# Substitutions in a minibinder against General stress protein 39

The target is bacterial General stress protein 39.

Target sequence: MSLSALNEFNLDFFSLKGKNAIVTGGNSGLGQAFAVALAKAGANLFIPSFIMDKGETRELIEQQGVQVEFLQIDITEKGAPAKVIAQCVERFGSVDIFS

Starting minibinder sequence: MSAFDRFYDSLKKLYESFPDEESKEIIKEILDQAKRFKDSDTGEFTVKNFDGEILDIYANLSDDPSREGLLLAALFAVIIFYIEKKKKNN

This is the structural model for those sequences.
């Protein structure tokens, strides 16, 4: 990530403070970039993933001053989307964004 | 000046700073997606990156000022992911 691009972004204009987001597969690839972007905007993250985070994504998100929780789950299994939503609601109180 | 207008101006500046045509094409596609999504009135949208990977985003924010922030976060993610992949390949 370029330091100059980061310095040119003013997060005061697109705050998501108080919002809670589920990012499926948010511990790698494009999902990780999205989860970190949401965290930079102030959102809390709930990250269901088939592979449990090894600590990298948790560190990137927590550095933004927000909360993050991970759930190892196969989202394609019956009932998994409902379980993910229920656990996010239990932990954070609501689901405002789902990806 | 809205947050989207400031972000759009930053993207345009970034577009002009890339020397290669592949990078310019990718950023131009992101600019086009940003314009289309800004004109949209739906609670869901899709953002596509250069490899054809997609983010399908659903948000119950249609009357919330944070909707613009969500759109900007998604577009920012696509740009940063591209920049990080380009650095890794160099």
């Amino acid at each position: 990530m370029s330091l100059s691009a980061l310095n040119e972004f003013n997060l005061d204009f697109f705050s998501l403070k108080g919002k809670n987001a589920i990012v499926t597969g948010g511990n790698s690839g494009l999902g990780q970039a999205f989860a970190v972007a949401l965290a930079k905007a102030g959102a809390n993250l709930f990250i269901p993933s088939f592979i449990m985070d090894k600590g990298e994504t948790r560190e990137l998100i927590e550095q933004q001053g927000v909360q993050v929780e991970f759930l190892q789950i196969d989202i394609t299994e019956k009932g998994a989307p409902a379980k993910v939503i229920a656990q996010c609601v239990e932990r954070f109180g609501s689901v405002d964004i789902f990806s | 000046m809205s947050a989207f207008d400031r972000f759009y101006d930053s993207l345009k500046k970034l577009y002009e700073s890339f020397p290669d045509e592949e990078s310019k094409e990718i950023i131009k596609e992101i600019l086009d997606q940003a314009k289309r999504f800004k004109d949209s009135d739906t609670g869901e949208f899709t953002v596509k990156n250069f490899d054809g990977e997609i983010l399908d985003i659903y948000a119950n924010l249609s009357d919330d000022p944070s909707r613009e922030g969500l759109l900007l976060a998604a577009l920012f993610a696509v740009i940063i992911f591209y920049i990080e992949k380009k650095k890794k390949n160099n």

All structures and binding outcomes described here are computed predictions, and none comes from an experiment.

## Glu84 to Met

The first mutant changes Glu84 to Met in the binder's third helix, where the glutamate rests against target Met1. Predicted binding is about the same, so the starting sequence remains the working design. The methionine finds no lasting partner on the target, which suggests that the original contact contributes little.

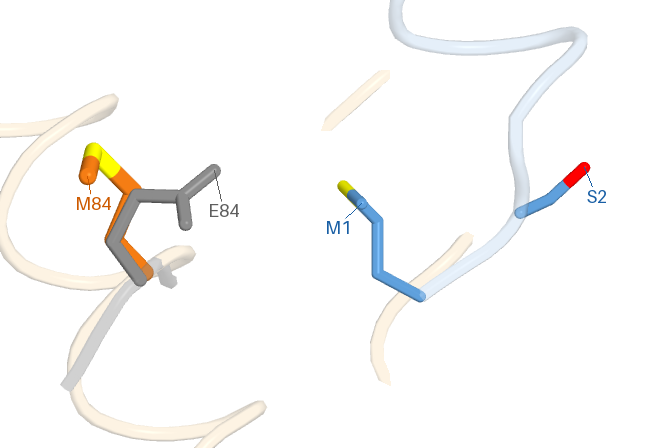
Glu84 to Met near target Met1 and Ser2, with the old side chain in gray, the new one in orange and target residues in blue. Here and below, any dashes link polar atoms that lie close in one sampled model; only those that persist from model to model count as bonds in the text.

## Ala3 to Met

In the binder's first helix, Ala3 touches target Phe13. Changing it to Met makes no appreciable difference to predicted binding, and the alanine stays. The longer side chain reaches target Phe14 as well as Phe13, so an added contact need not bring an advantage.

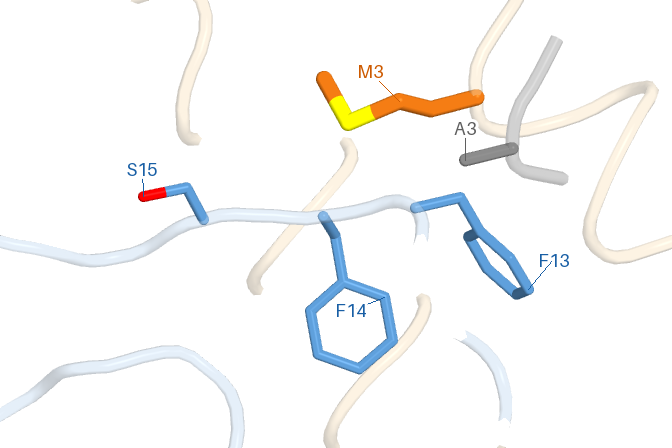
Ala3 to Met beside target Phe13, Phe14 and Ser15.

## Ser10 to Phe

Binder Ser10, also in the first helix, has no consistent contact with the target. With Phe in its place, the mutant is predicted to bind far better and becomes the working design.

The new ring lies against target Phe9, while binder Glu84 loses contact with target Met1. The likely reason for the gain is that a large aromatic side chain covers nonpolar surface that a small, polar serine cannot reach.

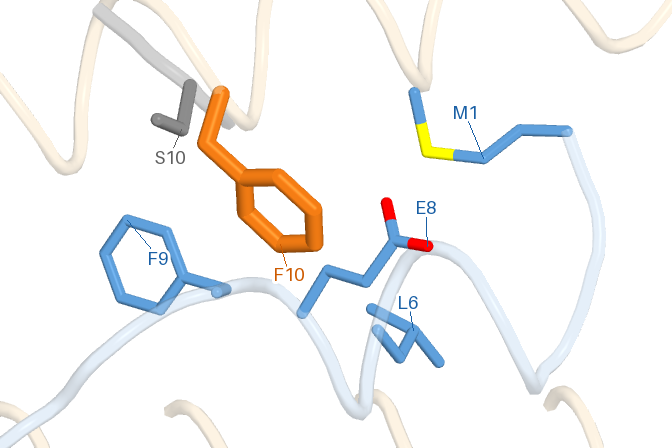
Ser10 to Phe with target Met1, Leu6, Glu8 and Phe9.

## Arg6 to Lys, Leu14 to Met, Ser17 to Met and Leu61 to Arg

Three of these substitutions fall in the binder's first helix, where Arg6 touches target Phe13 and neither Leu14 nor Ser17 has a regular partner. The fourth replaces Leu61, a loop residue lying against target Lys19 and Ile97.

The mutant is predicted to bind far worse and is set aside. It cannot be placed reliably on the target. An arginine near target Lys19 might cause charge repulsion, but the four effects cannot be separated.

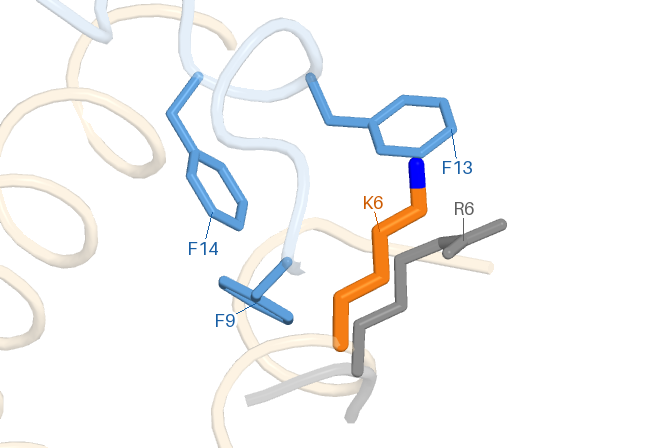
Arg6 to Lys near target Phe9, Phe13 and Phe14, with the mutant overlaid on the earlier design's pose.

## Asn49 to Met

Asn49, in the binder's first strand, sits against target Leu30. Substituting Met gives far worse predicted binding, so the asparagine is retained. The methionine still touches target Leu30, and elsewhere binder Glu84 loses a contact with target Leu3. These small differences do not explain so large a drop.

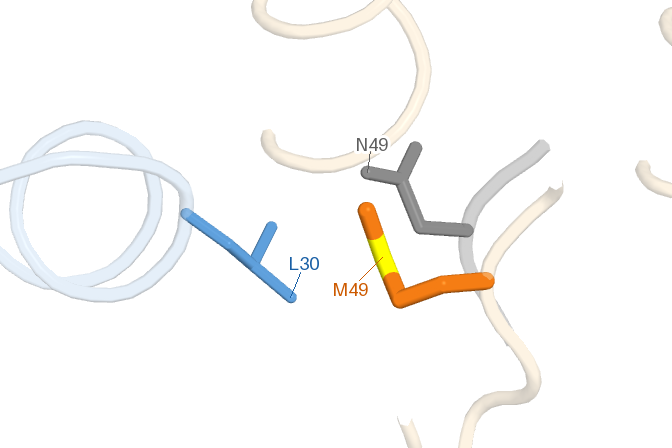
Asn49 to Met next to target Leu30.

## Asp56 to Lys, Leu70 to Trp, Ala77 to Trp and Ile83 to Tyr

In the binder's second strand, the backbone of Asp56 hydrogen-bonds to target Ser99. In its third helix, Leu70 touches target Phe34 and Ile97, Ala77 touches target Ala33 and Phe34, and Ile83 has no stable contact.

With all four replaced, the binder is predicted to bind far worse, and the working design stands. No convincing bound arrangement emerges. Two tryptophans may overcrowd the space around target Phe34, although neither is tested alone.

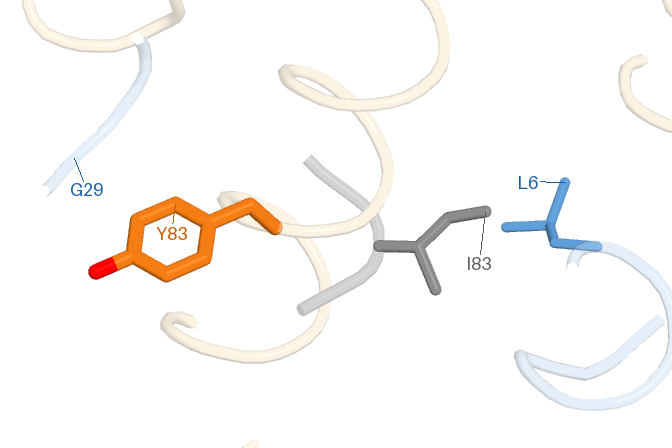
Ile83 to Tyr near target Leu6 and Gly29, with the mutant superimposed on the earlier design's pose.

## Leu72 to Glu

Leu72, in the binder's third helix, leans on target Phe14. A mutant with Glu here is predicted to bind far worse and is dropped. Its position on the target is too uncertain to assign contacts. Burying a carboxylate beside a phenyl ring would cost it favorable interactions with water, which plausibly accounts for the loss.

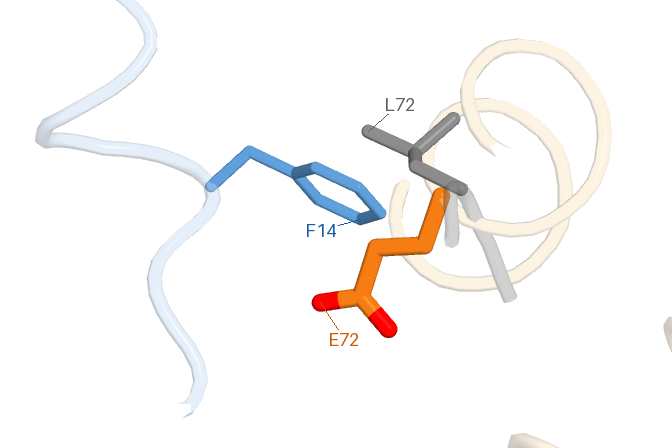
Leu72 to Glu beside target Phe14.

## Leu71 to Ile

The neighboring binder residue, Leu71, makes no persistent contact with the target. With Ile in its place, the design is predicted to bind better, and the substitution joins Phe10 in the working design. The isoleucine makes no such contact either, so the interface offers no explanation. Its different branching may alter packing within the binder.

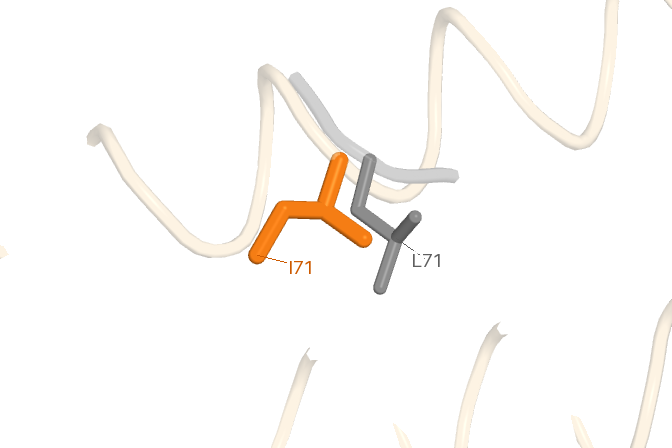
Leu71 to Ile, with no target residue near enough to draw.

## Asp56 to Pro

This mutant puts Pro in place of binder Asp56, the strand residue whose backbone bonds to target Ser99. Predicted binding is essentially unchanged, and Asp56 stays. The hydrogen bond survives, though binder Leu55 loses touch with target Leu30. Proline has no backbone NH, so the bond presumably uses the carbonyl oxygen, which any residue can supply.

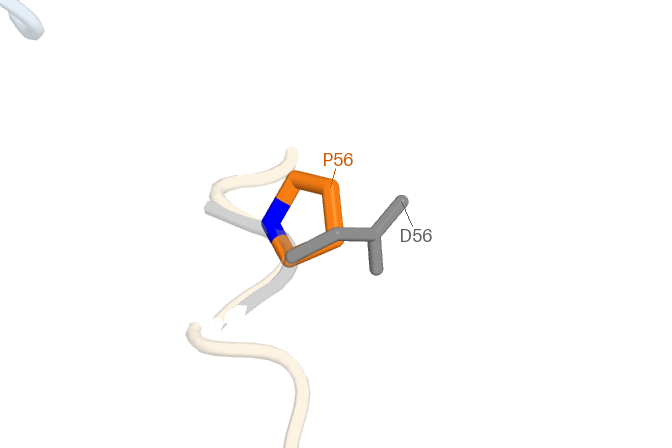
Asp56 to Pro, with no target residue within drawing range.

## Phe76 to Asn

Phe76 extends from the binder's third helix to target Leu6, Phe9 and Leu11. When it becomes Asn, the mutant is predicted to bind far worse and is discarded. The modelled complex has no dependable geometry. A short, polar amide probably cannot replace a ring that fills the space among these hydrophobic side chains.

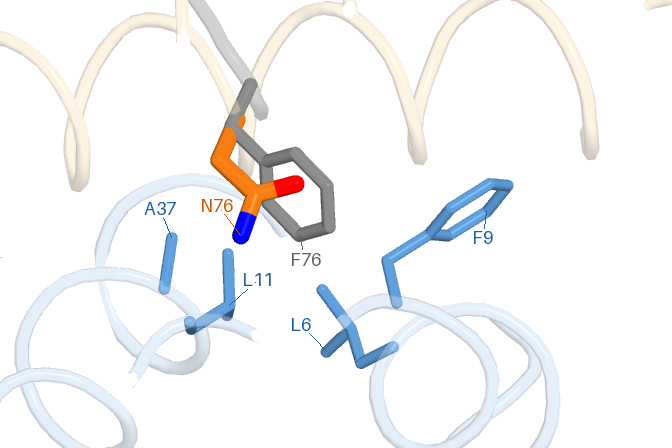
Phe76 to Asn among target Leu6, Phe9, Leu11 and Ala37, with the mutant overlaid on the earlier design's pose.

## Ile80 to Leu

One helical turn farther along, binder Ile80 contacts target Ala5 and Leu6. Exchanging it for Leu leaves predicted binding about level, and the working design keeps Ile. The leucine holds on to target Leu6 alone, suggesting that either aliphatic shape serves here.

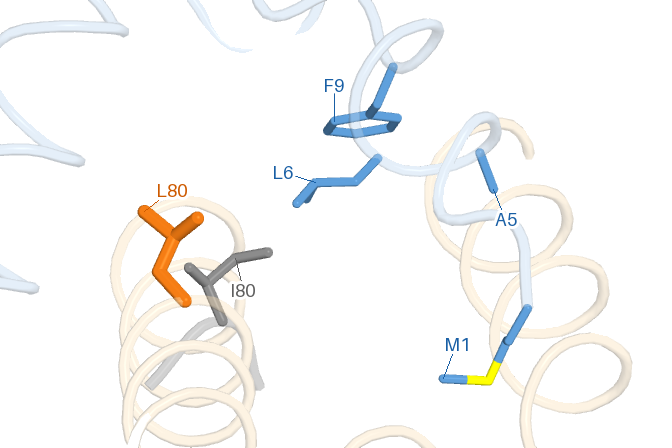
Ile80 to Leu with target Met1, Ala5, Leu6 and Phe9.

## Ala3 to Met, Ser17 to Glu, Ala73 to Val and Phe76 to Tyr

In the binder's first helix, Ala3 touches target Phe13, while Ser17 has no regular partner. In its third helix, Ala73 meets target Ala37, and Phe76 lies against target Leu6, Phe9 and Leu11. The combined mutant is predicted to bind better, and all four substitutions enter the working design.

Binder Glu17 now rests against target Leu3 and Ser4, forming hydrogen bonds to the Ser4 side chain and the backbone of target Ser4 and Ala5. A carboxylate suits the start of a helix, where backbone NH groups often lack partners. Binder Val73 reaches target Leu38 as well as Ala37, and binder Met3 spans target Phe13 and Phe14. Binder Tyr76 keeps target Phe9 and Leu11 but trades Leu6 for Ala37.

Elsewhere, binder Phe7, Phe10 and Leu14 gain contacts with target Phe14, Leu6 and Leu3, respectively, while binder Ala59 loses target Ile97. The hydrogen bonds and fuller packing may both help, but no single substitution can take the credit. Ala3 to Met made little difference on its own in the starting design.

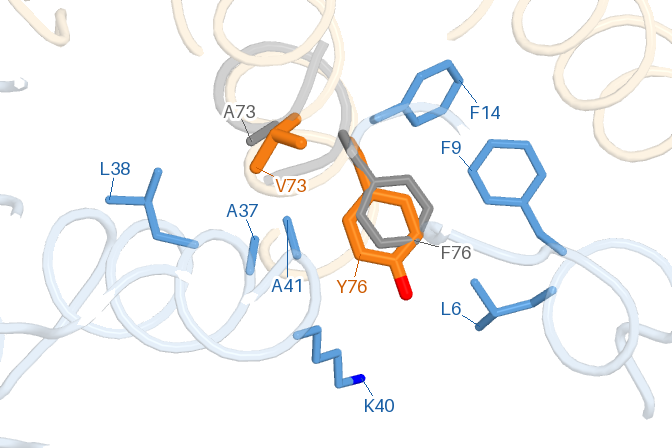
Phe76 to Tyr and Ala73 to Val among target residues including Leu6, Phe9, Phe14, Ala37 and Leu38.

## Leu55 to Asp

Leu55, in the binder's second strand, nestles against target Leu30 and Phe34. With Asp here, predicted binding is far worse, so the leucine remains.

The aspartate only grazes target Leu30. Binder Asp56 loses its bond to target Ser99, and binder Glu53 and Leu70 part from target Leu30 and Leu16, respectively, although binder Val73 gains target Phe14. A charge on this hydrophobic patch seems to loosen the surrounding strand contacts.

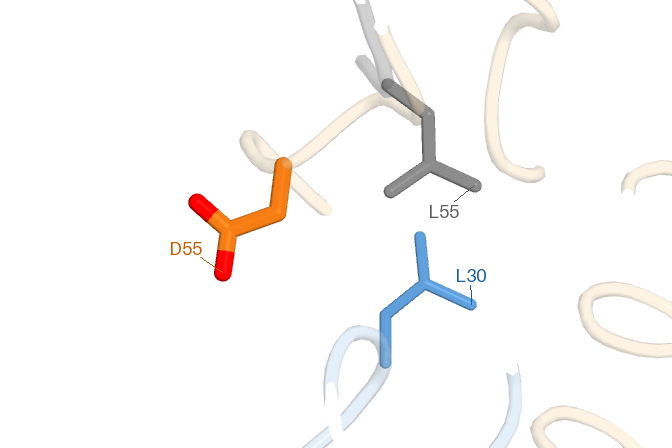
Leu55 to Asp beside target Leu30, with the old binder overlaid on the new pose.

## Glu53 to Lys

On the same binder strand, Glu53 touches target Leu30. The mutant with Lys, which reverses the charge, is predicted to bind worse and is not kept.

The lysine has no lasting target contact, and the salt bridge from binder Asp64 to target Lys19 disappears. Binder Phe7 and Leu70 lose target Phe14 and Leu16, respectively, while binder Val73 picks up that phenylalanine. Because target Leu30 is uncharged, a broader shift in fit seems likelier than direct repulsion.

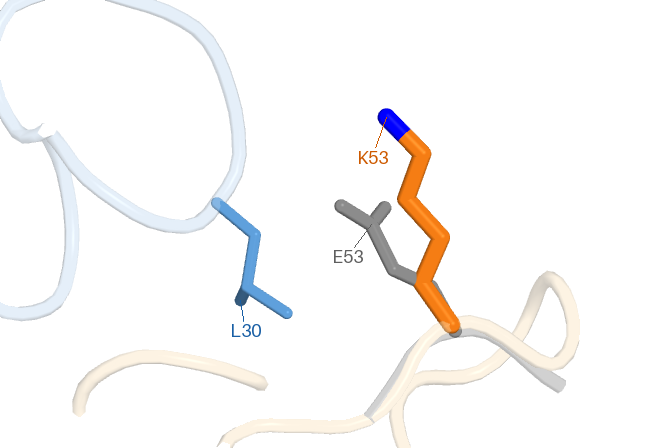
Glu53 to Lys next to target Leu30.

## Tyr58 to Ser

Binder Tyr58, in the second strand, pairs with target Phe98 through a hydrogen bond between their backbones. Trimming it to Ser has little effect on predicted binding, and Tyr stays. The bond persists, while binder Val73 gains target Phe14 and binder Leu14 loses target Leu3. The main chain appears to matter more here than the ring.

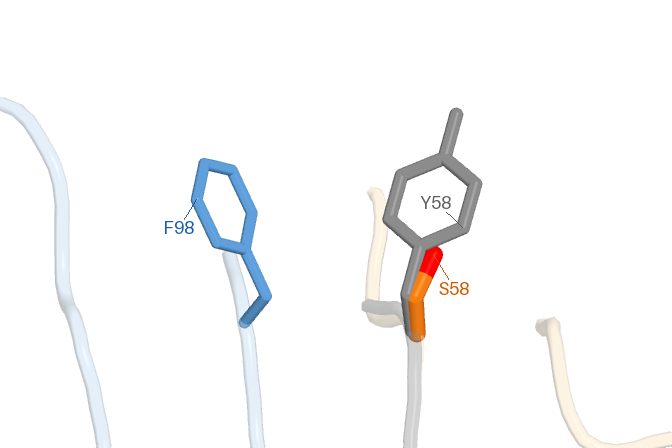
Tyr58 to Ser alongside target Phe98.

## Leu55 to Asp, Asn60 to Phe, Leu72 to Met and Ala74 to Gly

Binder Leu55 touches target Leu30 and Phe34, and Asn60, in a binder loop, shares a backbone hydrogen bond with target Asp96. In the binder's third helix, Leu72 and Ala74 contact target Phe14 and Phe34, respectively. Replacing all four gives a mutant predicted to bind far worse, and none of the changes is carried forward.

Of the new residues, Asp55 keeps only target Leu30, Phe60 loses the hydrogen bond and merely brushes target Asp96 through Phe98, Met72 has no stable partner, and Gly74 scarcely reaches target Phe34. Among other shifts, the bond to target Ser99 again disappears. Leu55 to Asp is very damaging alone and may be sufficient to explain the result.

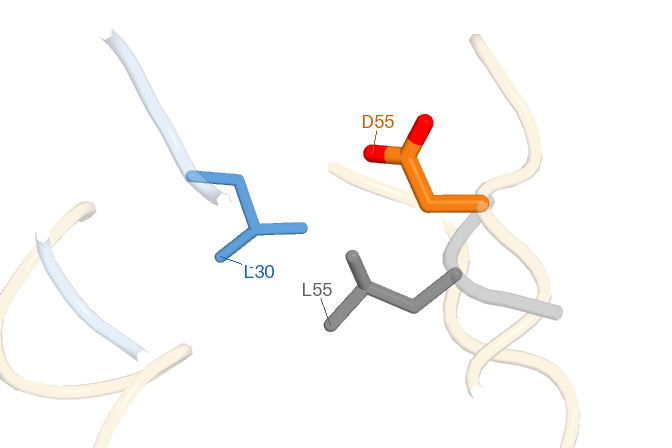
Leu55 to Asp near target Leu30, with the old binder superimposed on this mutant's pose.

## Phe18 to Leu

Phe18, in the loop after the binder's first helix, covers target Met1 and Leu3. The Leu mutant is predicted to bind about equally well, so Phe is retained. The smaller side chain keeps only target Leu3, which binder Leu14 no longer touches. Full coverage of this tip of the target seems dispensable.

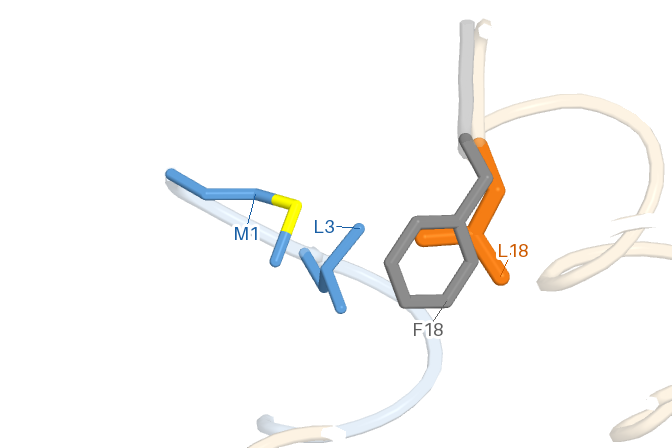
Phe18 to Leu with target Met1 and Leu3.

## Phe81 to Tyr

Phe81, in the binder's third helix, lies across target Gly29, Leu30 and Ala33. Changing it to Tyr leaves predicted binding much as it was, and the working design is unchanged. The ring keeps the same partners, though binder Leu14 loses target Leu3. The added hydroxyl appears to be tolerated without offering a benefit.

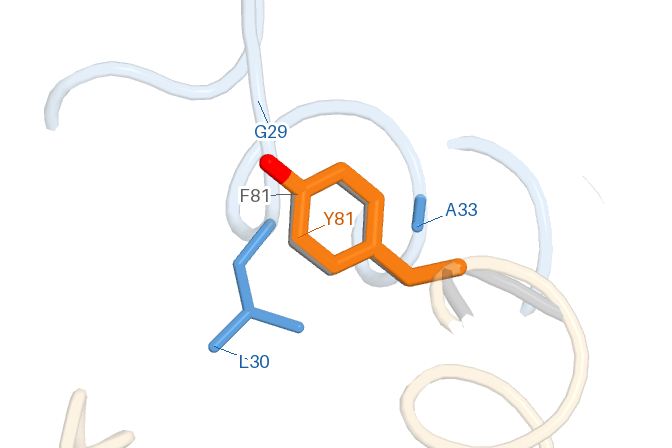
Phe81 to Tyr against target Gly29, Leu30 and Ala33.

## The final design and what the target wants

The best design overall carries Ala3 to Met, Ser10 to Phe, Ser17 to Glu, Leu71 to Ile, Ala73 to Val and Phe76 to Tyr. It is predicted to bind far better than the starting design, and its interface is modelled with confidence.

Final sequence: MSMFDRFYDFLKKLYEEFPDEESKEIIKEILDQAKRFKDSDTGEFTVKNFDGEILDIYANLSDDPSREGLILVALYAVIIFYIEKKKKNN

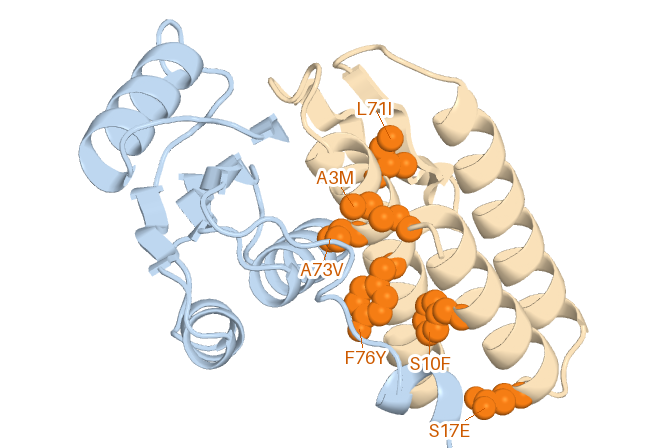
The whole final complex, with the target in pale blue, the binder in pale orange and side chains that differ from the start as orange spheres.

The predictions favor hydrophobic coverage of two target regions. Around target Leu6, Phe9, Leu11 and Phe14, they favor Phe at binder position 10, an aromatic ring at 76 and Leu at 72. Around target Leu30, Ala33 and Phe34, the preferred binder has Leu55, Ile57 and Leu70, small residues at 74 and 77, and Phe or Tyr at 81.

Polar contacts border this surface. The backbone at binder positions 56, 58 and 60 bonds to target Ser99, Phe98 and Asp96, with some freedom of side chain at the first two, and binder Asp64 pairs with target Lys19. Binder Glu17 caps the helix at target Ser4, though it is favored only as part of a set with binder Met3, Val73 and Tyr76. The predictions also prefer binder Asn49, Glu53 and Ile71 to the alternatives tried, for less evident reasons.

Above all, the predictions argue against acidic side chains at binder positions 55 and 72 and a small polar one at 76, all of which face nonpolar target surface. More tentatively, they discourage crowding target Phe34 with bulky rings.